Biochemist: The target is restriction alleviation protein Lar: MAFAVARTPDEALLYAELAPCEDCGALATEWKQGLTSVDGELAISYLAACPGCGAGRELLFGMPAQETAPGPFPTFGGEEPSEIFDAGQWLEIADNAARDVPIDDAAEAGRRLALARAAVDEVVKFIPAGEHAVPDDAFWTEQGSRLRAGEPGRFRLERLLVVRDSYRGDA

The starting nanobody, numbered sequentially along its chain, is: QLQLVESGGGLVQAGGSMRLSCAASGSISGYTMGWHRQAPGKQRELVAAIYGGRTYYDDSVKGRFTISRDNTKNTVYLQMNSLKVEDTAVYYCARLWYDSSGLQRYWGQGTQVTVSS

Structure prediction before any mutation:
Amino acid sequence: MAFAVARTPDEALLYAELAPCEDCGALATEWKQGLTSVDGELAISYLAACPGCGAGRELLFGMPAQETAPGPFPTFGGEEPSEIFDAGQWLEIADNAARDVPIDDAAEAGRRLALARAAVDEVVKFIPAGEHAVPDDAFWTEQGSRLRAGEPGRFRLERLLVVRDSYRGDA
Amino acid sequence: QLQLVESGGGLVQAGGSMRLSCAASGSISGYTMGWHRQAPGKQRELVAAIYGGRTYYDDSVKGRFTISRDNTKNTVYLQMNSLKVEDTAVYYCARLWYDSSGLQRYWGQGTQVTVSS
Repeated sequence: MAFAVARTPDEALLYAELAPCEDCGALATEWKQGLTSVDGELAISYLAACPGCGAGRELLFGMPAQETAPGPFPTFGGEEPSEIFDAGQWLEIADNAARDVPIDDAAEAGRRLALARAAVDEVVKFIPAGEHAVPDDAFWTEQGSRLRAGEPGRFRLERLLVVRDSYRGDA
Repeated sequence: QLQLVESGGGLVQAGGSMRLSCAASGSISGYTMGWHRQAPGKQRELVAAIYGGRTYYDDSVKGRFTISRDNTKNTVYLQMNSLKVEDTAVYYCARLWYDSSGLQRYWGQGTQVTVSS
């Protein structure tokens, strides 16, 4: 079985931090990155101890074609759409990042808005050149499909660009 | 086109040391590089890999082998210490990556390592 590729360490860590523990549902934020082999195939590993129940957790990603040069957070990838979050998941990430942005912590507010903008840009990457909406095949998770079904108009290009621009300034 | 040329193999007594080199004709910066080995009658197996600052070693070589790279010389090394007869194999340098078909490998031609008792 081929492992899905996280395009950058920022994307991998975001996925890991959003993945609930299978045993207790807690989220972990202290992940140790490494390399491992599964059935003779190399994979990038993320290891943590669950903060809720202490269970060992492991997430595996495929090796990207080339390591992306370091950049400012968030750097999720180039022109290709994500393999590990679908379009609905990215929009929900944007919504959550922009919700309750702290007024009393400018650095955190800046990070949250940059994450929200970048997440909307990730949704846009699913729209083929010359098209005006996210295609049906960009929704492959239950979570993403629910958002698409409940709010399909949010996945039109013009709407996405307005939303992204709304995250540009905190002032 | 990338060319990978291994060198440094040969005959060595058990307990000895040997360093393999893999010279690349182009940049290896940012790519995963690995050493594999194939003993007679066995499948080629991953021995060690390096990606960025992270390394992987097969359990059979941990503590004895060290992979390293010099991106300015486009060269990957495998330092092999405390060699055992079981380490006898052809050693291949590889560039490793994933694409839509899964994990891909570009191989060098290999260098023979023979460990005598």

Structural biologist: All structures and outcomes here are computed predictions, plausible but untested by experiment.

Biochemist: What does G30M+Y56Q do to the binder in the first round?

Structural biologist: G30 in CDR1 shares a backbone hydrogen bond with target E67, and Y56 in CDR2 lies against target L35, T36, S37 and L42. The pair is predicted to weaken binding. No reliable pose emerges. Losing the ring's broad contact could be responsible, but so could losing glycine's flexibility.

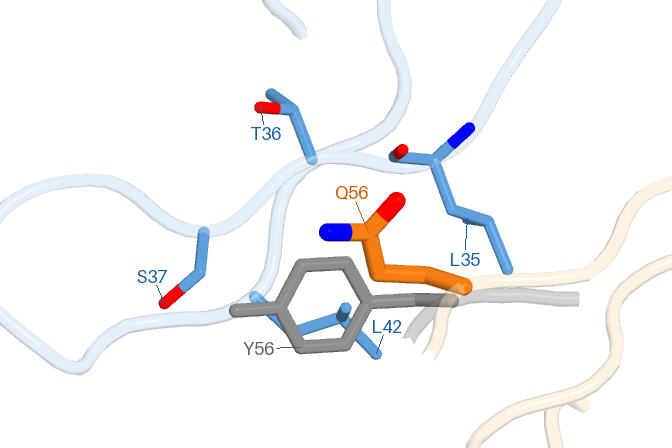
Y56Q is shown with target L35, T36, S37 and L42, with the old side chain gray, the new one orange and target residues blue. These views use one predicted model apiece and draw its polar contacts as dashes; the text follows the consensus of the predictions, so the two can differ.

Biochemist: What about A49R?

Structural biologist: A49 in CDR2 rests against target L42. This variant is expected to be a far weaker binder. It cannot be placed with confidence, but a long, charged side chain probably fits poorly where a methyl group met a leucine.

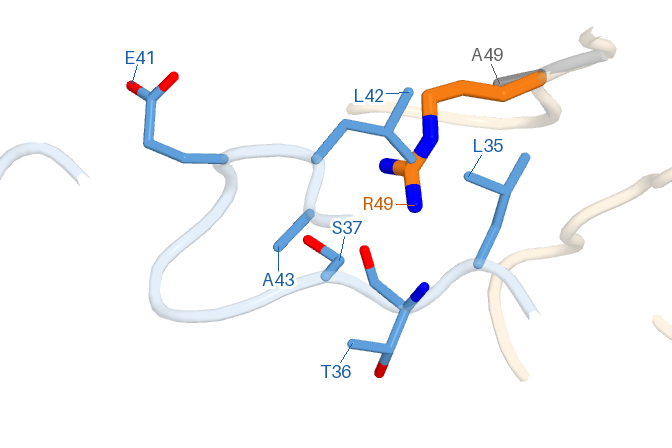
A49R is overlaid on the earlier pose, near target L35, E41 and L42.

Biochemist: And Y98F?

Structural biologist: Y98 in CDR3 contacts target F3, V5, G62 and M63, with a backbone hydrogen bond to that methionine. The substitution is expected to hurt. The pose is uncertain, but only the hydroxyl is removed, which suggests that this polar tip is useful.

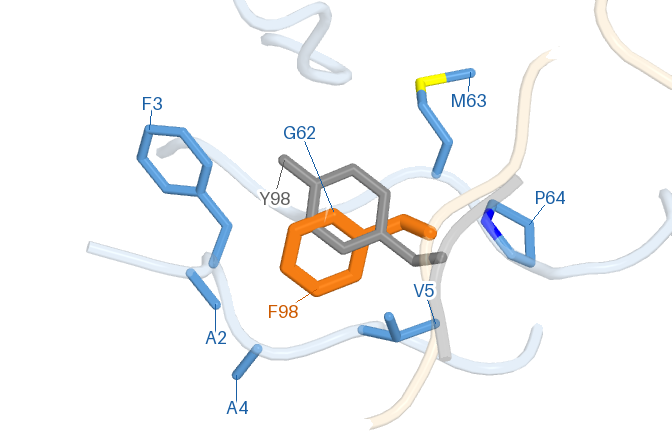
Y98F is overlaid on the earlier pose, near target F3, V5, G62 and M63.

Biochemist: How does G30D fare?

Structural biologist: It replaces the glycine bonded to the backbone of target E67, and is predicted to be roughly neutral. The nanobody adopts a different pose, in which D30 has no lasting target contact. The contacts do not explain why this is tolerated, and the substitution is not kept.

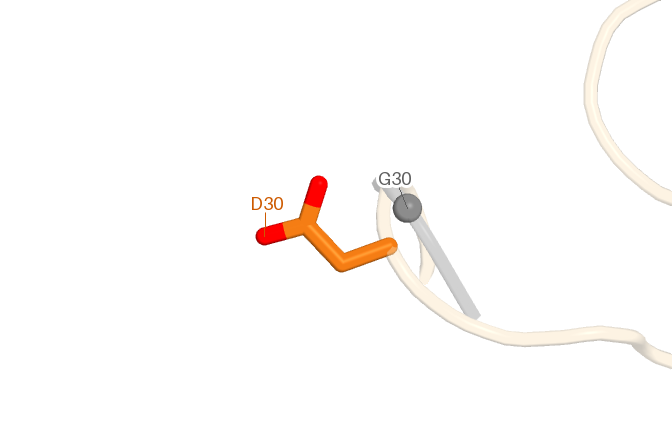
G30D is shown with the old binder overlaid on the new pose and no target residue close enough to draw.

Biochemist: What happens with R54H+Y56Q?

Structural biologist: R54 in CDR2 hydrogen-bonds to target Q33 and lies along Q33, G34 and L35, while binder Y56 continues along that strand. The modelled interface deteriorates, leaving no dependable pose. Both replacements may cover the strand less well, though their effects cannot be separated.

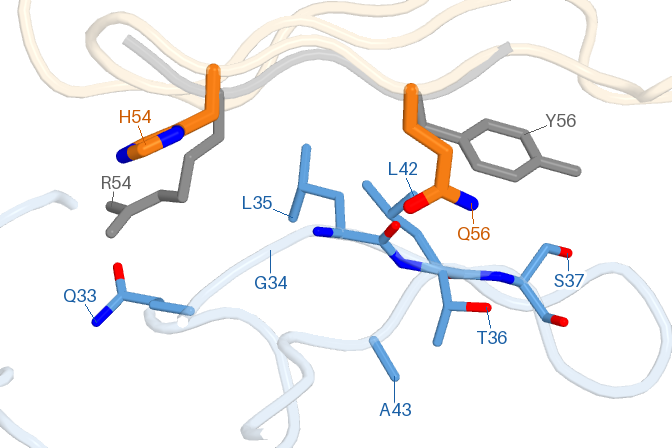
R54H+Y56Q is overlaid on the earlier pose, beside target Q33 through S37 and L42.

Biochemist: And Y56S+L103H?

Structural biologist: Y56 spans target L35 through S37 and L42, and L103 in CDR3 touches target E41. Together these are predicted to weaken binding greatly. The new contacts are uncertain. Serine is probably too small to replace the ring, and the histidine may contribute too.

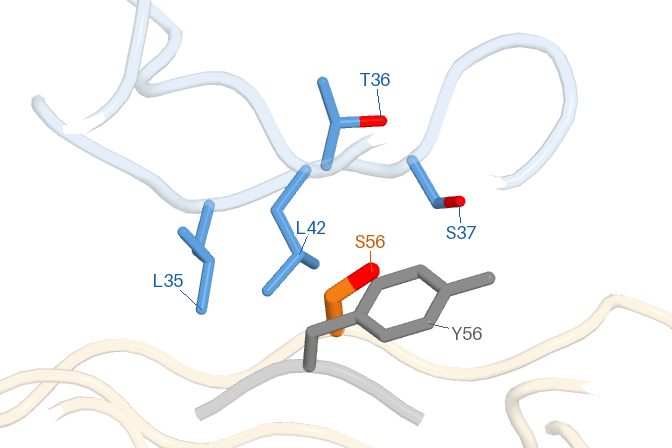
Y56S is shown with target L35, T36, S37 and L42.

Biochemist: What does S29H do?

Structural biologist: S29 in CDR1 makes a backbone hydrogen bond to target Q66. Predicted binding is essentially unchanged. H29 keeps the bond, which presumably needs no particular side chain. Elsewhere, binder Y98 gains contact with target L42, and binder T32 loses target M63. The starting sequence remains the best design so far.

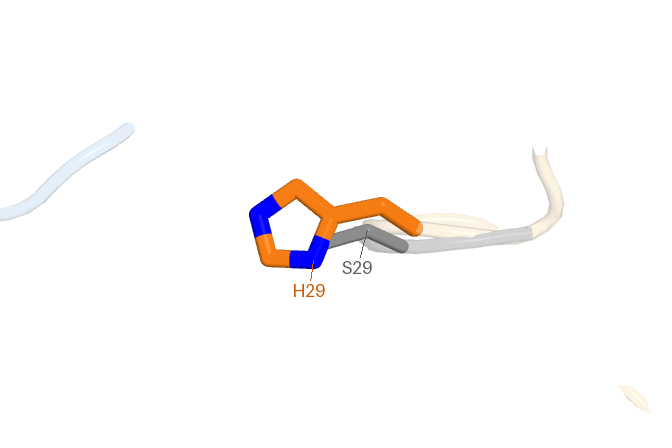
S29H is shown with no target residue close enough to draw.

Biochemist: How about T32Y+L96V?

Structural biologist: T32 in CDR1 sits against target M63, and L96 in CDR3 grazes target L42. The combination is predicted to be deleterious. Without a trustworthy pose, I can only suggest that tyrosine crowds this hydrophobic patch or that valine alters the loop's support.

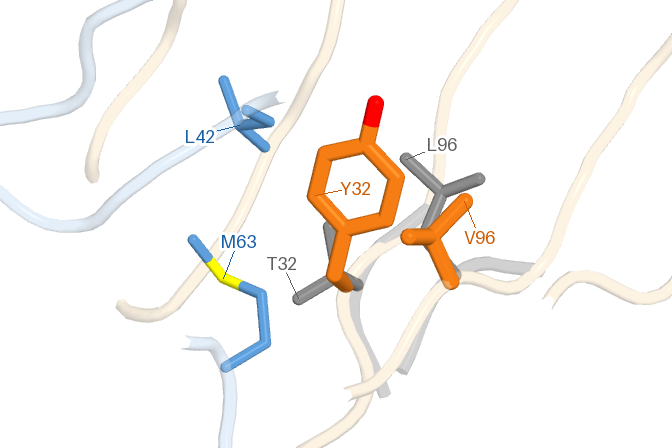
T32Y+L96V is shown with target L42 and M63.

Biochemist: And T32A+L103R?

Structural biologist: T32 meets target M63, and L103 meets target E41. This pair is predicted to strengthen binding, and both substitutions are carried forward. A32 only brushes target L42 and M63, while R103 lies against target E41 and forms a salt bridge with it. Pairing that acid with a positive charge is a plausible reason, although the alanine may also matter.

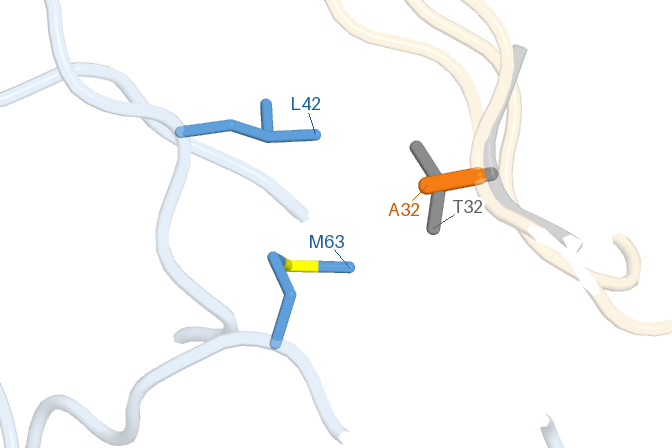
T32A is shown with target L42 and M63.

Biochemist: On that background, what does Y56G+Y98L do?

Structural biologist: Y56 covers target L35 through S37 and L42. Y98 now touches target M63 and hydrogen-bonds to target E41 and the L42 backbone. The modelled interface deteriorates sharply, with no convincing pose. Glycine offers no side chain and leucine no hydroxyl, so both packing and polar bonds are probably lost.

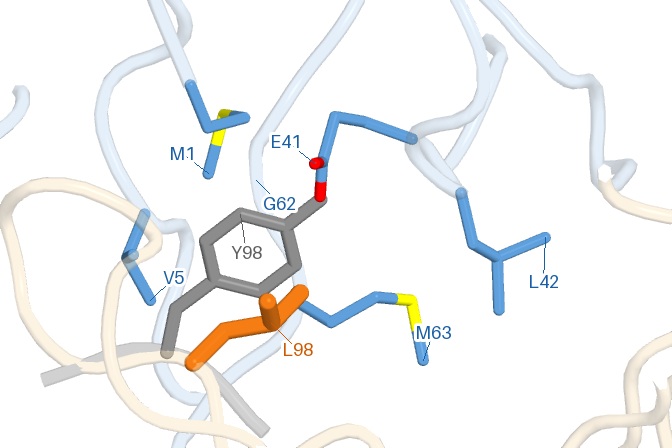
Y98L is shown with target residues including E41, L42 and M63.

Biochemist: What about A32M+Y51I?

Structural biologist: A32 lightly touches target L42 and M63, while Y51 in CDR2 nestles among target L35, I44, M63, P64 and E67. The result is expected to be a much weaker binder, and its placement is unresolved. Isoleucine may fail to fill the ring's space, and methionine may crowd the same patch.

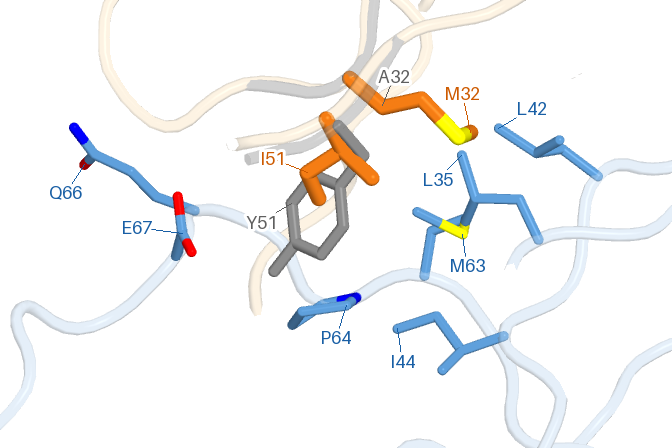
A32M+Y51I is overlaid on the earlier pose, near target L35, L42, I44, M63 and P64.

Biochemist: And S29Q+Y51N?

Structural biologist: S29 has its backbone bond to target Q66, and Y51 occupies that largely hydrophobic patch. These substitutions are expected to hurt. Q29 keeps the bond. N51 touches target M63 and hydrogen-bonds to E67, but no longer reaches L35, I44 or P64. Binder R54 gains a salt bridge to target E67, while binder R105 loses one to target E41. The new polar contacts apparently cannot repay those losses.

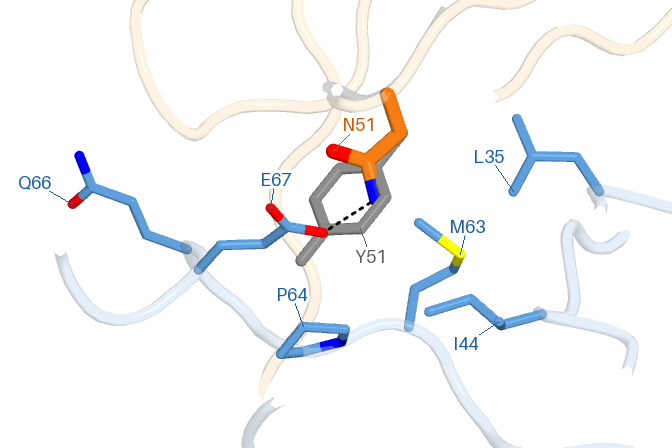
Y51N is shown with target L35, I44, M63, P64, Q66 and E67.

Biochemist: How does the round with Y51F+W97Y go?

Structural biologist: Y51 contacts the same patch, and W97 in CDR3 leans on target A65. The modelled interface improves, making this the best design so far. F51 keeps all the tyrosine's contacts and adds target Q66, while Y97 still meets target A65. A ring without a hydroxyl may suit the mostly nonpolar surroundings of position 51, but either substitution could supply the gain.

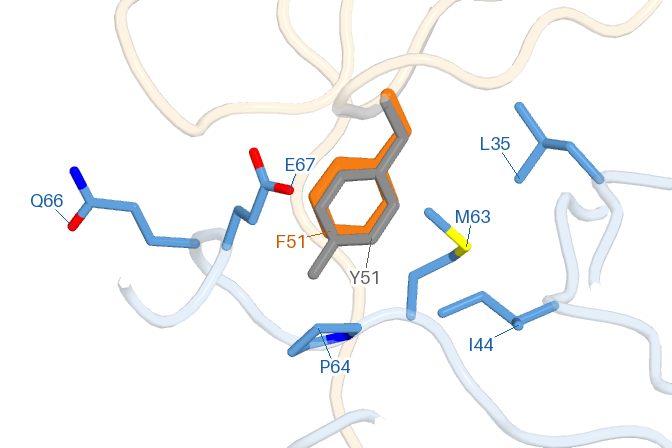
Y51F is shown with target L35, I44, M63, P64, Q66 and E67.

Biochemist: What happens with Y31E+A49L?

Structural biologist: Y31 in CDR1 lies over target A65 and Q66, and A49 meets target L42. The pair is predicted to be strongly deleterious. E31 scarcely reaches target Q66, and L49 contacts target L35 instead of L42. Binder S29 loses its bond to target Q66, and binder R105 its salt bridge to target E41.

There are gains: binder R54 touches target I44 and pairs with E67, and binder R103 bonds to the backbone of target G40. Still, the bulkier leucine may displace the interface just as the tyrosine's packing disappears.

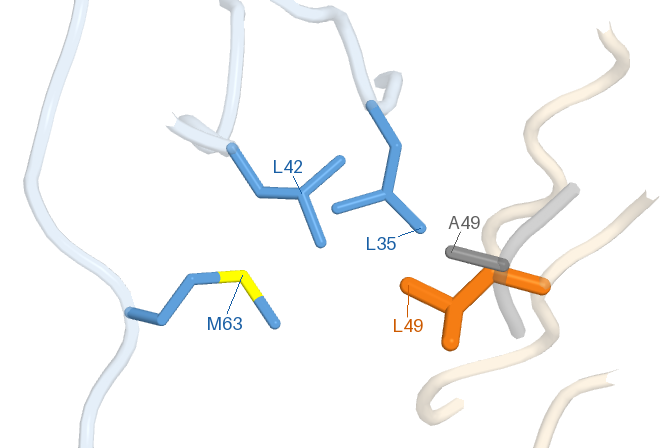
A49L is shown with target L35, L42 and M63.

Biochemist: And Y31R+Y56L?

Structural biologist: Y31 covers target A65 and Q66, and Y56 covers target L35 through S37 and L42. This is predicted to weaken binding. R31 hydrogen-bonds to target Q66, and L56 holds the strand but loses target L42. Binder R95 gains a bond to the backbone of target A65, while binder L96 and Y98 pick up target L42 and G62, respectively. The two flat rings probably provide packing that these additions cannot replace.

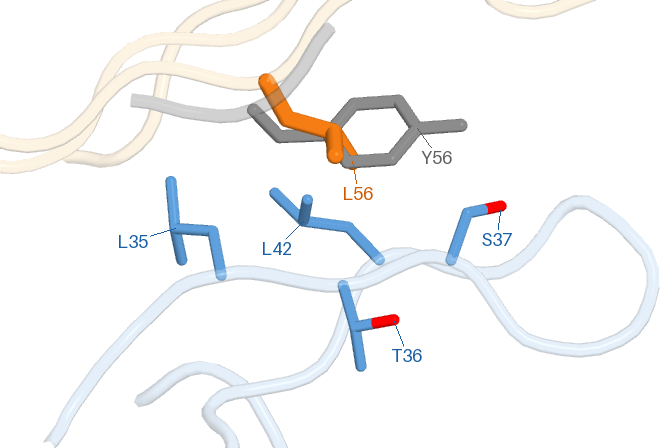
Y56L is shown with target L35, T36, S37 and L42.

Biochemist: What does G30K+D99W do?

Structural biologist: G30 bonds to the backbone of target E67, while D99 in CDR3 has no persistent target contact. The variant is expected to be a weaker binder. K30 keeps the bond and touches target Q66, but binder S29 loses its bond to that glutamine. W99 finds no stable partner. A disturbed CDR1 or an exposed tryptophan could be the cause.

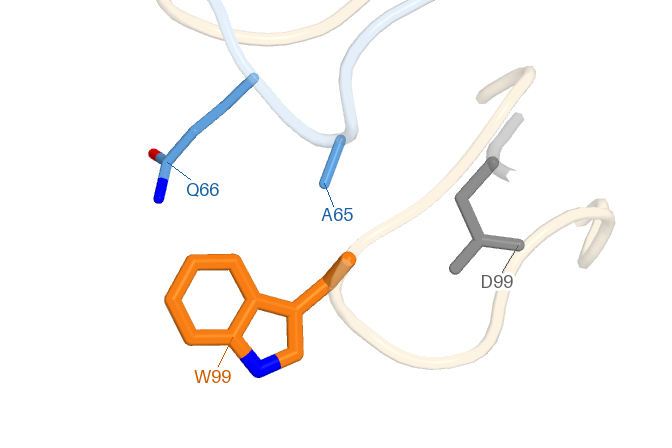
D99W is shown near target A65 and Q66, with the old binder overlaid on the new pose.

Biochemist: How about R54L?

Structural biologist: R54 now hydrogen-bonds to target Q33 and rests on Q33 and G34. The substitution is predicted to be beneficial and is kept. L54 gives up the hydrogen bond but contacts target Q33, G34 and L35. Nonpolar packing along this strand seems to be worth more than the arginine's polar bond.

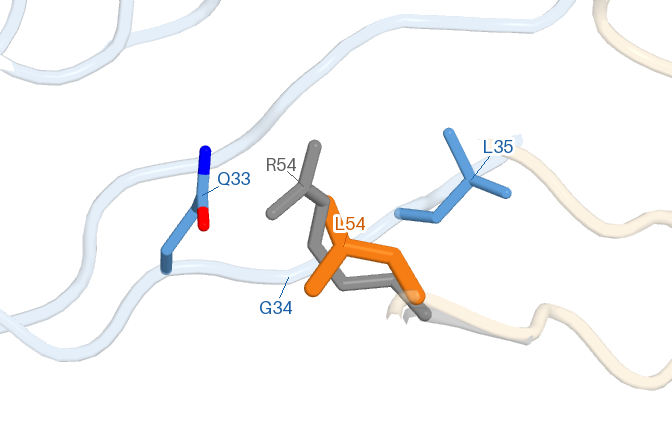
R54L is shown with target Q33, G34 and L35.

Biochemist: Which design comes out best overall?

Structural biologist: The one carrying T32A+Y51F+R54L+W97Y+L103R: QLQLVESGGGLVQAGGSMRLSCAASGSISGYAMGWHRQAPGKQRELVAAIFGGLTYYDDSVKGRFTISRDNTKNTVYLQMNSLKVEDTAVYYCARLYYDSSGRQRYWGQGTQVTVSS

Its interface is modelled with confidence, and it is expected to be a far stronger binder than the starting nanobody.

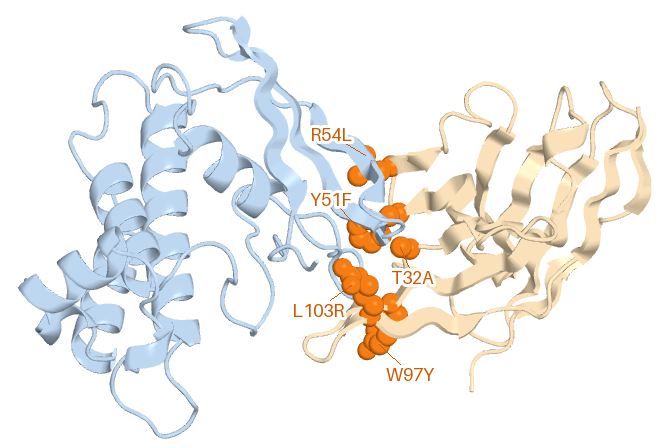
The final complex is shown with the target pale blue, the binder pale orange and side chains that differ from the start as orange spheres.

Biochemist: So what does this target want from a binder?

Structural biologist: The predictions favor a largely hydrophobic CDR2. That means phenylalanine at 51 against target L35, I44, M63 and P64, leucine at 54 along target Q33 through L35, and tyrosine at 56 across target L35 through S37 and L42. A small alanine at 49 joins the binder's framework L46 against target L42.

Around that core, they favor positive charge at binder 103 and 105, facing target E41, and backbone hydrogen bonds from binder 29 and 30 to target Q66 and E67. Binder tyrosines 31, 97 and 98 cover target Q66, A65 and M63, respectively.

They disfavor bulk at binder 32 or 49, removing the rings at 31, 51 or 56, and dropping the hydroxyl at 98. The preferences at 49, 54 and 98 have support from single substitutions. The others rest on paired changes or modelled contacts, so they are less certain.